# An antibody interface with UPF0303 protein CO731_02042

The starting design is an antibody Fv set against UPF0303 protein CO731_02042. All structures and binding effects described here are computational estimates that experiments would have to confirm.

Target sequence: MAAAEDLDKIAEQEDRLVFERFDEAVAFDIGAAIRARGLSENFPIIVYIRLWDRALFYCALPGSTVNNTEWARRKINVVRTFHRSSYRMVLQKSRTDRTFPVGDALPIDDYVLAGGGFPIRVKGVGVVGAIAVSGLPERQDHEVVVAALCAHLGIPGDELALPPVSSS

Starting design: VH: QVQLVQSGAEVKKPGSSVKVSCKASGYIFTFFNMNWVRQAPGQGLEWMGEIDPEDGSTYYNEKFKAKATITADKSTSTAYMELSSLRSEDTAVYYCARSDGEMRFVLAYWGQGTTVTVSS VL: DIQMTQSPSSLSASVGDRVTITCRASQDIIMALNWYQQKPGKAPKLLIYYTNFLQSGVPSRFSGSGSGTDFTFTISSLQPEDIATYFCQQGYEKPWTFGGGTKVEIK

The predicted pose of the binder on its target:
């Protein structure tokens, strides 16, 4: 199944996209690269990068709205709680209403099941923050982030890209 | 499962008003914009406007700004559209449609439609 | 307002035929174009969004392509259940506007 293949690849992405260190300069470089790509490809996105205690980068591109900022915030909260990309949570929970089950006891206004949030993991430390993109189809939001992390870390993007959607 | 259930068909006299409802279920009502789309008999689709149920803010197609009033009630998860000063050319099917959460211009789920007939 | 010109206004084809519908925007809308199917007496149904993404549950015989001002919707192998009117809609600039529709019939 396509979802199972995506879940396997996302697990690999999360295991391999790990920083030696992460600071304000790294966040700016990654955010600026996503902004540059978004301008070039006309993505109506926002980019939001933060550590748990403070924001490090935010930009809004033409066509984005406050709705994208709010969804990015909720995606980051998912990453903070589960230490998993938000798209991984979408595929694992498999819920069309984009809510977490009541049994998870999460504040409903602060969380959303939507792809595009990804953990900032630092070797030897753990997950210290998150990066989120909002404004594209959720699988593509996720892939924009992954591609930028691959480029920054020197990993060939095609090694970690989600498999092509197959017709079978 | 996302469902949008609209109020029933209405037959109205010219000069009167009508208020169409759209009851939402299966999702968090305030996460998504609600849109209204009109289809006159045998005609295409016209976007009338939208509401953000979180704060009640609206945006109207200028063509319908003097005709339509769009509201939402968070407590009942229901959106409304009121048409005023009805004329025969307001005879149409009126749909509510929920946008996608991130791509607000994508009308992902639609109500069944409400036929409004204006005749003397 | 962005005008959406859709052609043809109607077509007839046999089961199994490849069907192509075009949509032209009066200005550059980049990739912000959606396709809807409407069967008689029913609400429109989203098939394709942002030019070429399939909505969940939509069969893979439906596809979209294009960019800028010229867009194409394709049914690779027409099925009896595909009898409907198809609409394009731009999402680049409010008000969102629709094409005039293409009625697809089976010969």
């Amino acid at each position: 199944m396509a979802a199972a293949e995506d879940l396997d690849k996302i697990a690999e992405q999360e295991d391999r996209l790990v920083f030696e260190r992460f600071d304000e300069a790294v966040a700016f470089d990654i955010g600026a690269a996503i902004r540059a790509r978004g301008l070039s490809e006309n993505f109506p996105i926002i980019v939001y990068i933060r550590l748990w205690d403070r924001a490090l980068f935010y930009c809004a591109l033409p066509g984005s709205t406050v709705n994208n900022t709010e969804w990015a915030r909720r995606k980051i909260n998912v990453v903070r709680t589960f230490h998993r990309s938000s798209y991984r949570m979408v595929l694992q929970k498999s819920r069309t209403d984009r809510t977490f089950p009541v049994g998870d006891a999460l504040p409903i206004d602060d969380y959303v099941l939507a792809g595009g949030g990804f953990p900032i993991r630092v070797k030897g430390v753990g997950v210290v923050g998150a990066i989120a993109v909002s404004g594209l189809p959720e699988r593509q939001d996720h892939e924009v982030v992954v591609a930028a992390l691959c480029a920054h870390l020197g990993i060939p993007g095609d090694e970690l890209a989600l498999p092509p959607v197959s017709s079978s | 499962q996302v469902q949008l259930v609209q109020s029933g068909a209405e037959v109205k006299k010219p000069g009167s008003s009508v208020k169409v409802s759209c009851k939402a279920s299966g999702y968090i009502f305030t996460f998504f914009n609600m849109n209204w789309v009109r289809q006159a008999p045998g005609q295409g689709l016209e976007w009338m406007g939208e509401i953000d149920p979180e704060d009640g803010s609206t945006y109207y197609n200028e063509k319908f700004k003097a005709k339509a009033t769009i509201t939402a009630d968070k407590s009942t998860s229901t959106a409304y559209m009121e048409l005023s000063s009805l004329r025969s050319e307001d005879t149409a099917v009126y749909y509510c449609a929920r946008s996608d959460g991130e791509m607000r211009f994508v009308l992902a789920y639609w109500g069944q439609g409400t036929t409004v007939t204006v005749s003397s | 307002d962005i005008q959406m010109t859709q052609s043809p206004s109607s077509l007839s084809a046999s089961v199994g035929d490849r069907v192509t519908i075009t949509c032209r925007a009066s200005q550059d809308i980049i990739m912000a174009l959606n396709w809807y199917q409407q069967k008689p007496g029913k609400a429109p149904k989203l098939l394709i969004y942002y030019t070429n993404f399939l909505q969940s549950g939509v069969p893979s015989r439906f596809s979209g392509s294009g960019s800028g001002t010229d867009f194409t919707f394709t049914i690779s192998s027409l099925q009896p259940e595909d009898i409907a009117t198809y609409f394009c809609q731009q999402g680049y600039e409010k008000p969102w506007t629709f094409g005039g529709g293409t009625k697809v019939e089976i010969k």

Numbering runs sequentially along each chain. Binder residues carry the label VH or VL, and unlabelled residues belong to the target.

The VH CDR-H3 loop lies between the target's helical Asn67, Asn68, Trp71 and Lys75 and its Ser134 to Pro137 stretch. CDR-H1 rests against Trp71, Arg74 and Ile108, while VL touches Asn42, Leu136, Pro137 and Gln140. Each mutant is built on the best design so far and compared with it.

## Around Pro137 and Asn67

The first mutant has aspartate in place of VL Tyr49, a framework residue that packs against Pro137. It is predicted to lower affinity sharply. No reliable bound arrangement emerges. Aromatic rings stack well on proline, and a short, charged side chain probably cannot provide that cover.

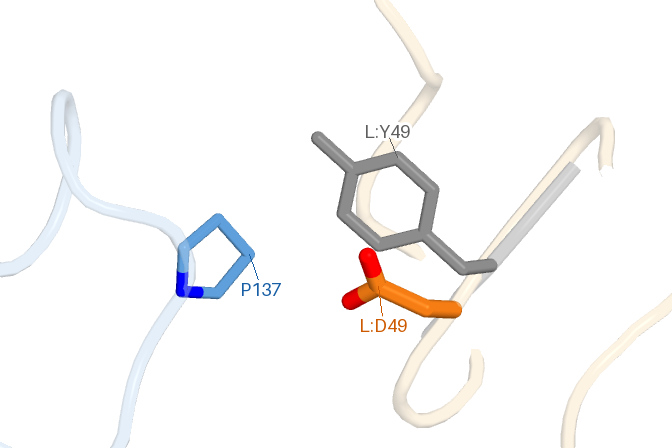
Aspartate in place of VL Tyr49 near Pro137, with the old side chain gray, the new one orange and target residues blue. Here and below, any dashes link polar atoms that lie close in one sampled model; only those that persist from model to model count as bonds in the text.

Next comes asparagine in place of VH Gly101, whose backbone hydrogen-bonds to Asn67. In the model, this mutant badly underperforms the best design so far. Its placement on the target is uncertain. Glycine takes little room and allows unusual backbone angles, and either property may matter here.

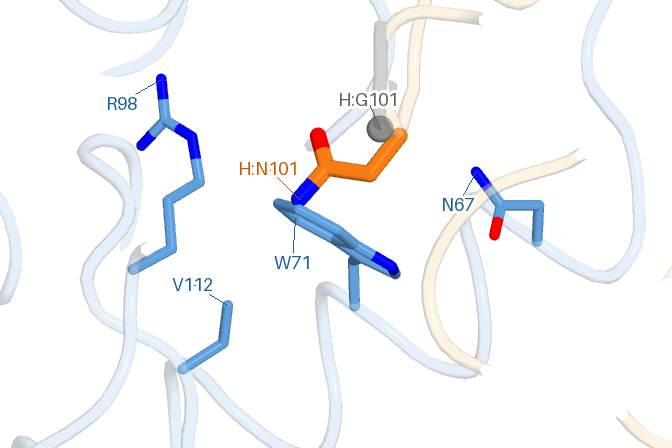
Asparagine in place of VH Gly101, laid onto the earlier design's pose, with Asn67, Trp71, Arg98 and Val112.

With lysine in place of the same VH Gly101, the predicted result is a large loss of binding. Again the model finds no convincing fit. A longer, flexible side chain does not rescue the position, suggesting that the trouble is not peculiar to asparagine.

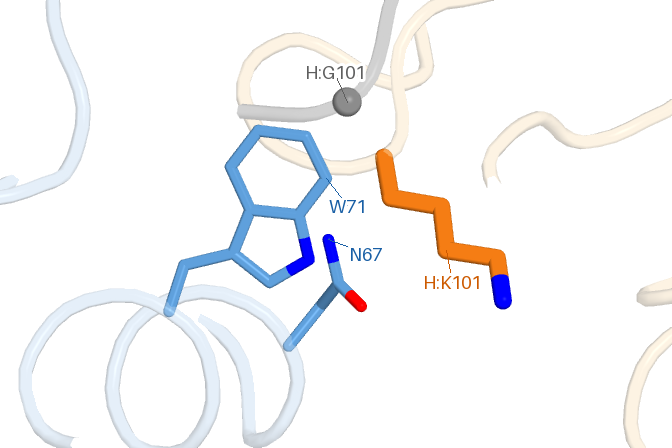
Lysine in place of VH Gly101, with Asn67 and Trp71.

Another mutant has glutamate in place of VL Phe53, which lies against Pro137 and Gln140. The mutation is predicted to lower affinity. The binding geometry becomes uncertain, so any explanation is tentative, but a carboxylate is probably a poor substitute for a ring on this uncharged patch.

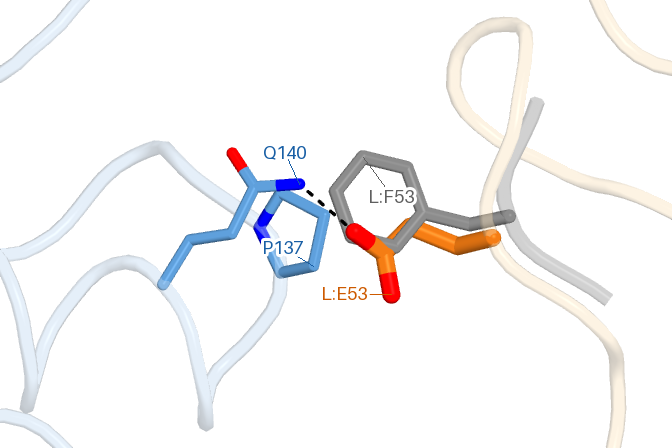
Glutamate in place of VL Phe53, with Pro137 and Gln140.

## CDR-H1 near Ile108 and Trp71

VH Ile28 packs against Thr99 and Ile108. With phenylalanine in its place, the binder is expected to roughly match the best design so far. The ring keeps the same partners. Nearby, VH Tyr27 gains Asp97, and VH Phe31 trades packing on Trp71 for Ile108. The site seems to accept either large hydrophobic side chain, and isoleucine stays.

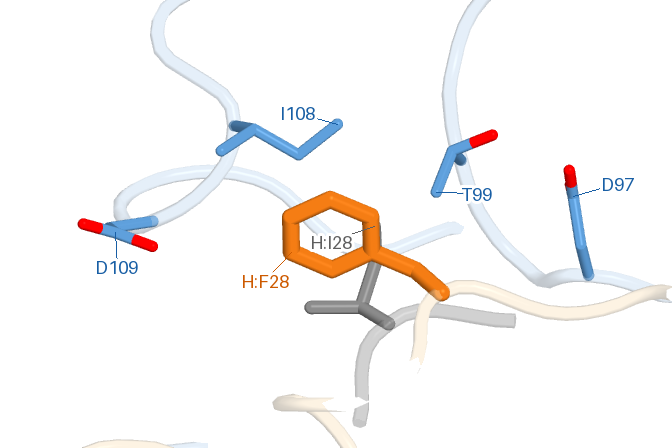
Phenylalanine in place of VH Ile28, with Asp97, Thr99, Ile108 and Asp109.

For leucine in place of VH Phe32, which rests on Trp71, the computed result is a large loss of binding. No dependable complex is found. Leucine is hydrophobic too, so the flat aromatic surface may be what suits the target's tryptophan.

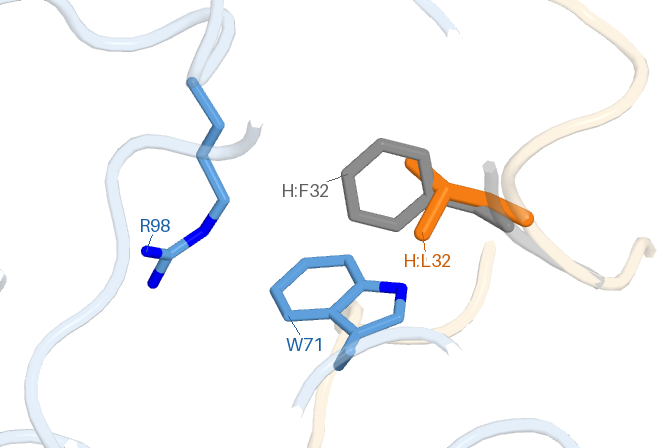
Leucine in place of VH Phe32, with Trp71 and Arg98.

## The Leu136 and Asn42 loops

The next mutant has alanine in place of VH Met103, which packs against Leu136 and Pro137. It is predicted to enhance affinity and becomes the best design so far. Alanine still touches both residues. VH Glu102 gains packing on Gly135 and VL Tyr92 on Asn42, while VL Phe53 leaves Pro137. A methyl group appears sufficient, and shedding bulk may let the loop settle closer.

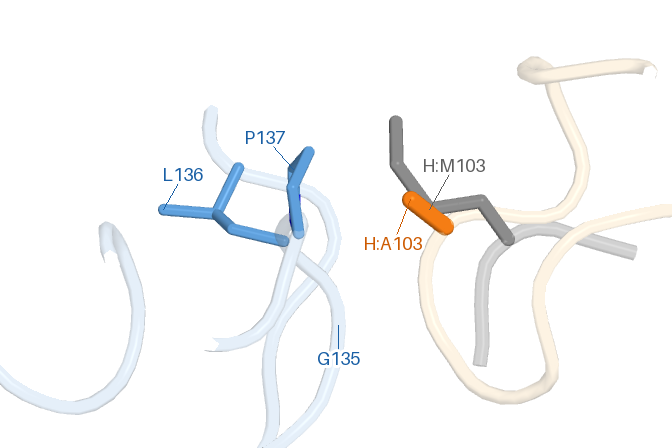
Alanine in place of VH Met103, with Gly135, Leu136 and Pro137.

VL Ile30 now packs against Glu41 and Asn42. With asparagine in its place, the modelled binder outperforms the best design so far, and the mutation is carried forward. The amide hydrogen-bonds to the backbone of Glu41, although VH Glu102 loses its packing on Gly135. This polar edge probably favors a hydrogen-bonding partner over a hydrocarbon.

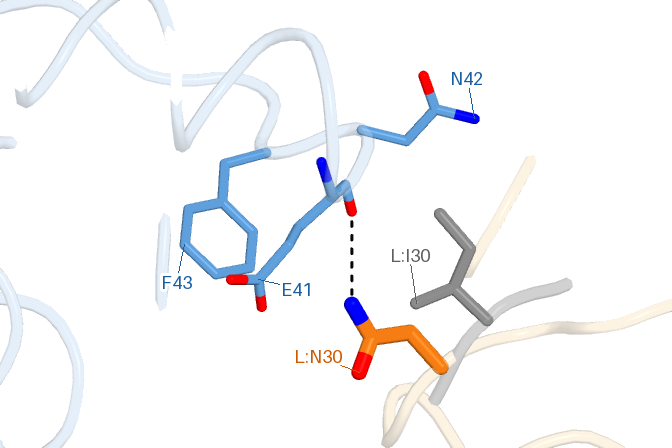
Asparagine in place of VL Ile30, with Glu41, Asn42 and Phe43.

## VH from Lys75 across to Ile108

With leucine in place of VH Phe31, which packs against Trp71 and Arg74, the predicted result is a loss of binding. Leucine only grazes those residues, and VH Arg104 loses its packing on Thr65. A broad ring is probably better able to meet the flat faces of tryptophan and arginine.

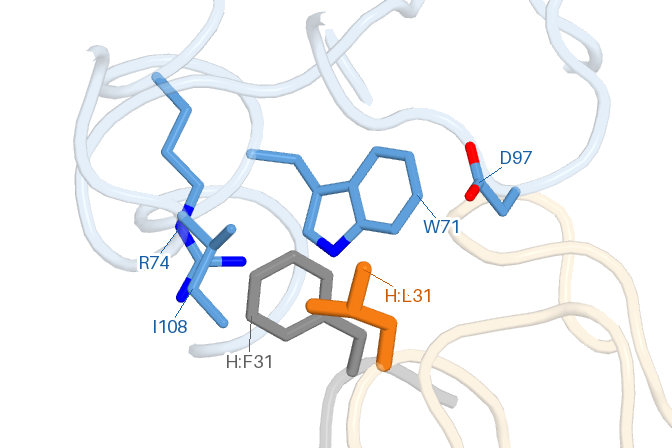
Leucine in place of VH Phe31, with Trp71, Arg74, Asp97 and Ile108.

The next mutation is aspartate in place of VH Glu102. The glutamate forms a salt bridge with Lys75, hydrogen-bonds to Ser134, packs against Trp71 and bonds through its backbone to Asn68, while lying near the like-charged Asp141. The mutant is predicted to roughly preserve affinity. Aspartate keeps all these relationships and adds a hydrogen bond to the Gly135 backbone, while VH Glu54 comes near the negative Glu70. Either acid apparently reaches the partners here, and glutamate is retained.

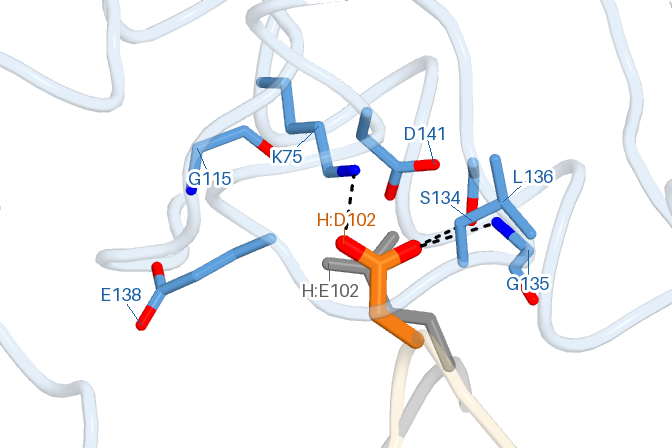
Aspartate in place of VH Glu102, with Lys75, Ser134, Gly135 and Asp141.

With threonine in place of VH Ile28, the neighbor of Thr99 and Ile108, the binder is computed to underperform the best design so far. Threonine makes little contact with either. Since phenylalanine is tolerated, the position seems to need hydrophobic bulk more than a particular shape.

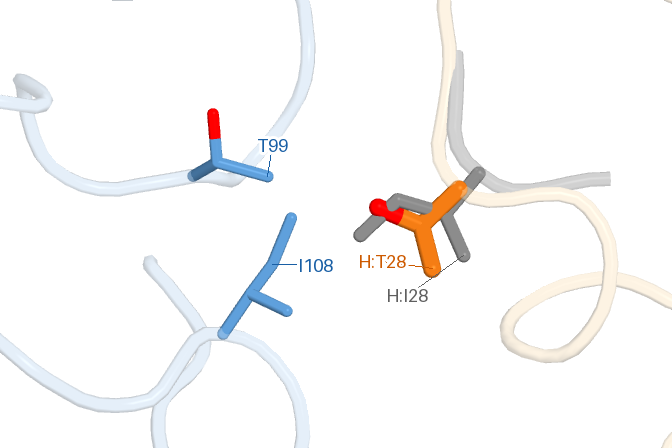
Threonine in place of VH Ile28, with Thr99 and Ile108.

VH Gly101 by now only brushes Asn67 and Trp71. For phenylalanine in its place, the predicted result is a large loss of binding. The ring packs against Trp71, Arg98, Ala114 and Glu138, and VH Glu102 gains packing on Ser134. However, VH Asp100 loses a salt bridge with Arg98, VH Glu102 its backbone bond to Asn68, and VH Arg104 its packing on Thr65. Together with the asparagine and lysine mutants, this suggests that a side chain here disturbs the loop's fit, even when it finds contacts of its own.

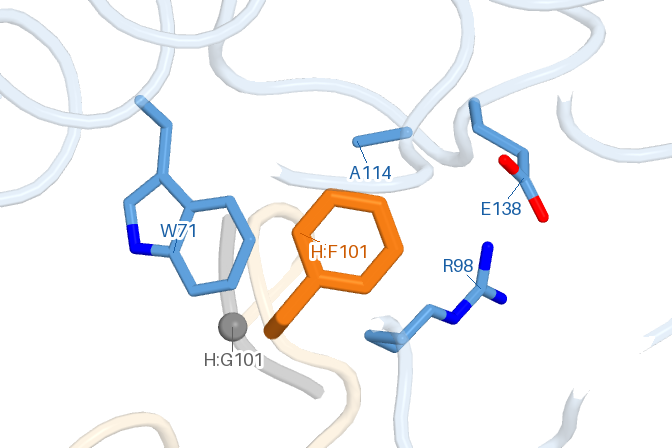
Phenylalanine in place of VH Gly101, with Trp71, Arg98, Ala114 and Glu138.

## The polar surfaces at Glu41 and Thr65

Valine in place of VL Asn30, the hydrogen-bond partner of the Glu41 backbone, is predicted to lower affinity. Valine scarcely reaches Glu41. Elsewhere, VH Gly101 regains its bond to Asn67 and VH Glu102 packs against Ser134 and Gly135, but VH Arg104 lets go of Thr65 and VH Phe32 of Arg98. Both valine and isoleucine trail asparagine, which supports a preference for a polar side chain.

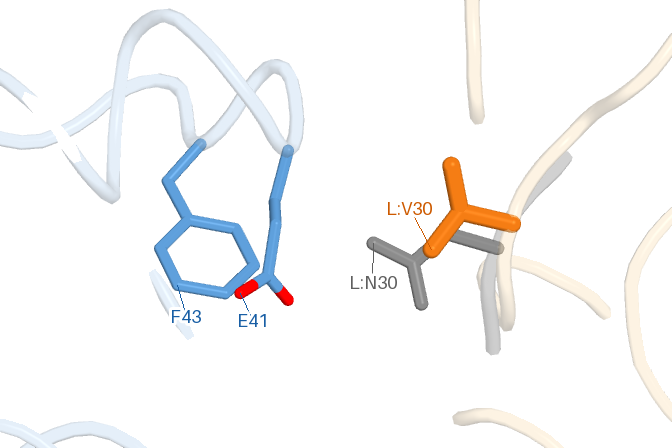
Valine in place of VL Asn30, with Glu41 and Phe43.

VH Arg104 packs against Thr65 and hydrogen-bonds to it. With histidine in its place, the binder is predicted to outperform the best design so far by a wide margin, and the mutation is kept. Histidine hydrogen-bonds to both Thr65 and Asn68 and packs against Asn68. VH Asp52 gains packing and a hydrogen bond at Thr65, and VH Phe31 reaches Asp109. CDR-H1 also gives up packing on Thr99, Trp71 and Arg98. The compact ring probably fits this polar site better than a long arginine, allowing CDR-H2 to approach.

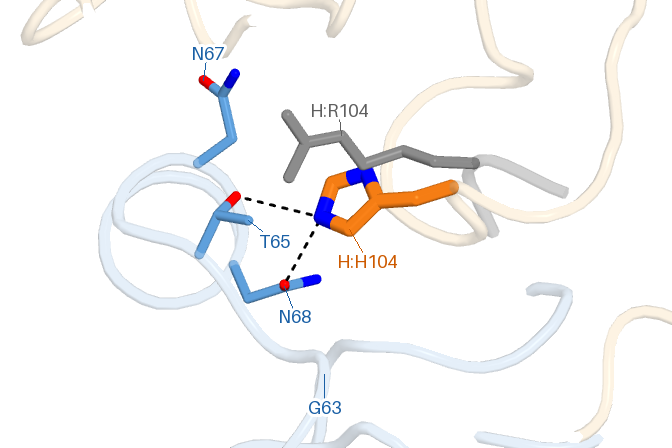
Histidine in place of VH Arg104, with Gly63, Thr65, Asn67 and Asn68.

## Aromatic residues beside Asn42 and Arg74

VL Tyr92 packs against Asn42 and bonds to it through its backbone. With phenylalanine in its place, the computed binding is about level with the best design so far. Both interactions survive, so the hydroxyl appears dispensable. Tyrosine stays.

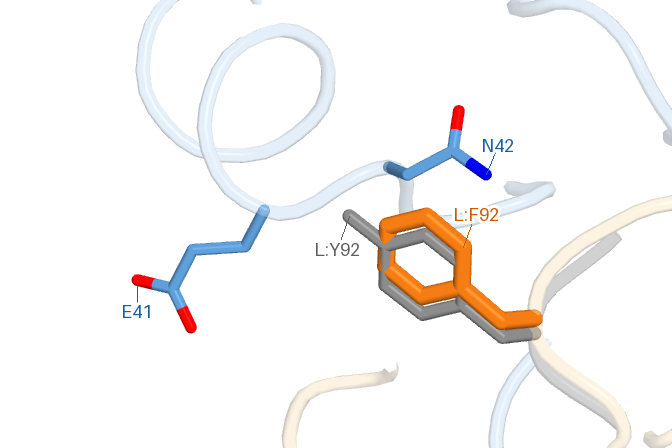
Phenylalanine in place of VL Tyr92, with Glu41 and Asn42.

VH Phe31 now packs against Arg74 and Asp109, with a backbone hydrogen bond to Trp71. Lysine in its place is predicted to lower affinity. The backbone bonds to Asn67 as well as Trp71, and lysine still packs against Arg74, but it loses Asp109 and brings like charges together. Repulsion may contribute, though neutral leucine also falls short, so the missing ring is the likelier common cause.

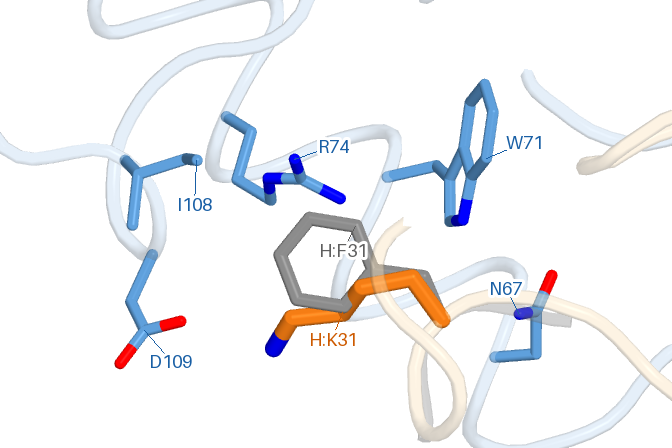
Lysine in place of VH Phe31, with Asn67, Trp71, Arg74, Ile108 and Asp109.

## The whole interface

The best design overall carries alanine in place of VH Met103, histidine in place of VH Arg104 and asparagine in place of VL Ile30. It is predicted to bind far better than the starting design, with a confidently modelled interface.

Final design: VH: QVQLVQSGAEVKKPGSSVKVSCKASGYIFTFFNMNWVRQAPGQGLEWMGEIDPEDGSTYYNEKFKAKATITADKSTSTAYMELSSLRSEDTAVYYCARSDGEAHFVLAYWGQGTTVTVSS VL: DIQMTQSPSSLSASVGDRVTITCRASQDINMALNWYQQKPGKAPKLLIYYTNFLQSGVPSRFSGSGSGTDFTFTISSLQPEDIATYFCQQGYEKPWTFGGGTKVEIK

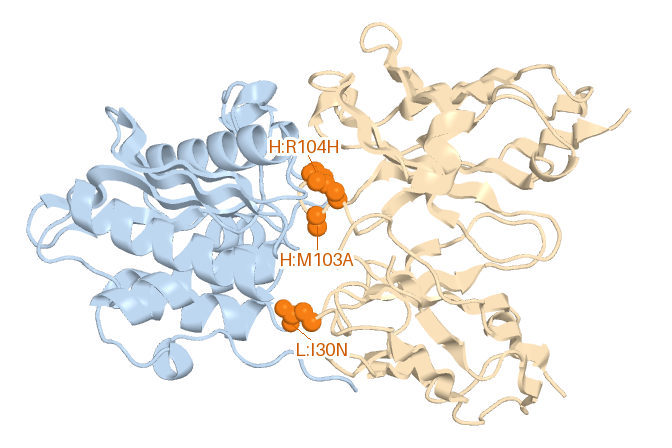
The final complex, with the target pale blue, the binder pale orange and side chains that differ from the start as orange spheres.

## What this target wants from a binder

In CDR-H3, the predictions favor glycine at VH 101, a small side chain at VH 103 against Leu136 and Pro137, and histidine at VH 104 between Thr65 and Asn68. Either acid serves at VH 102, facing Lys75 and Ser134. In the final model, VH Asn33 and VH Asp52 extend the hydrogen bonding around Thr65 and Asn67, though neither was mutated.

Around this center, the predictions favor aromatic rings at VH 31 and VH 32 beside Arg74 and Trp71, and at VL 49 on Pro137. They also favor a large hydrophobic residue at VH 28 against Ile108 and a hydrogen-bonding amide at VL 30 beside Glu41. Tyrosine and phenylalanine both suit VL 92.

The changes they disfavor are adding a side chain at VH 101, swapping the CDR-H1 rings for non-aromatic residues, making VH 28 small and polar, returning VL 30 to a hydrocarbon, and placing acids at VL 49 or VL 53.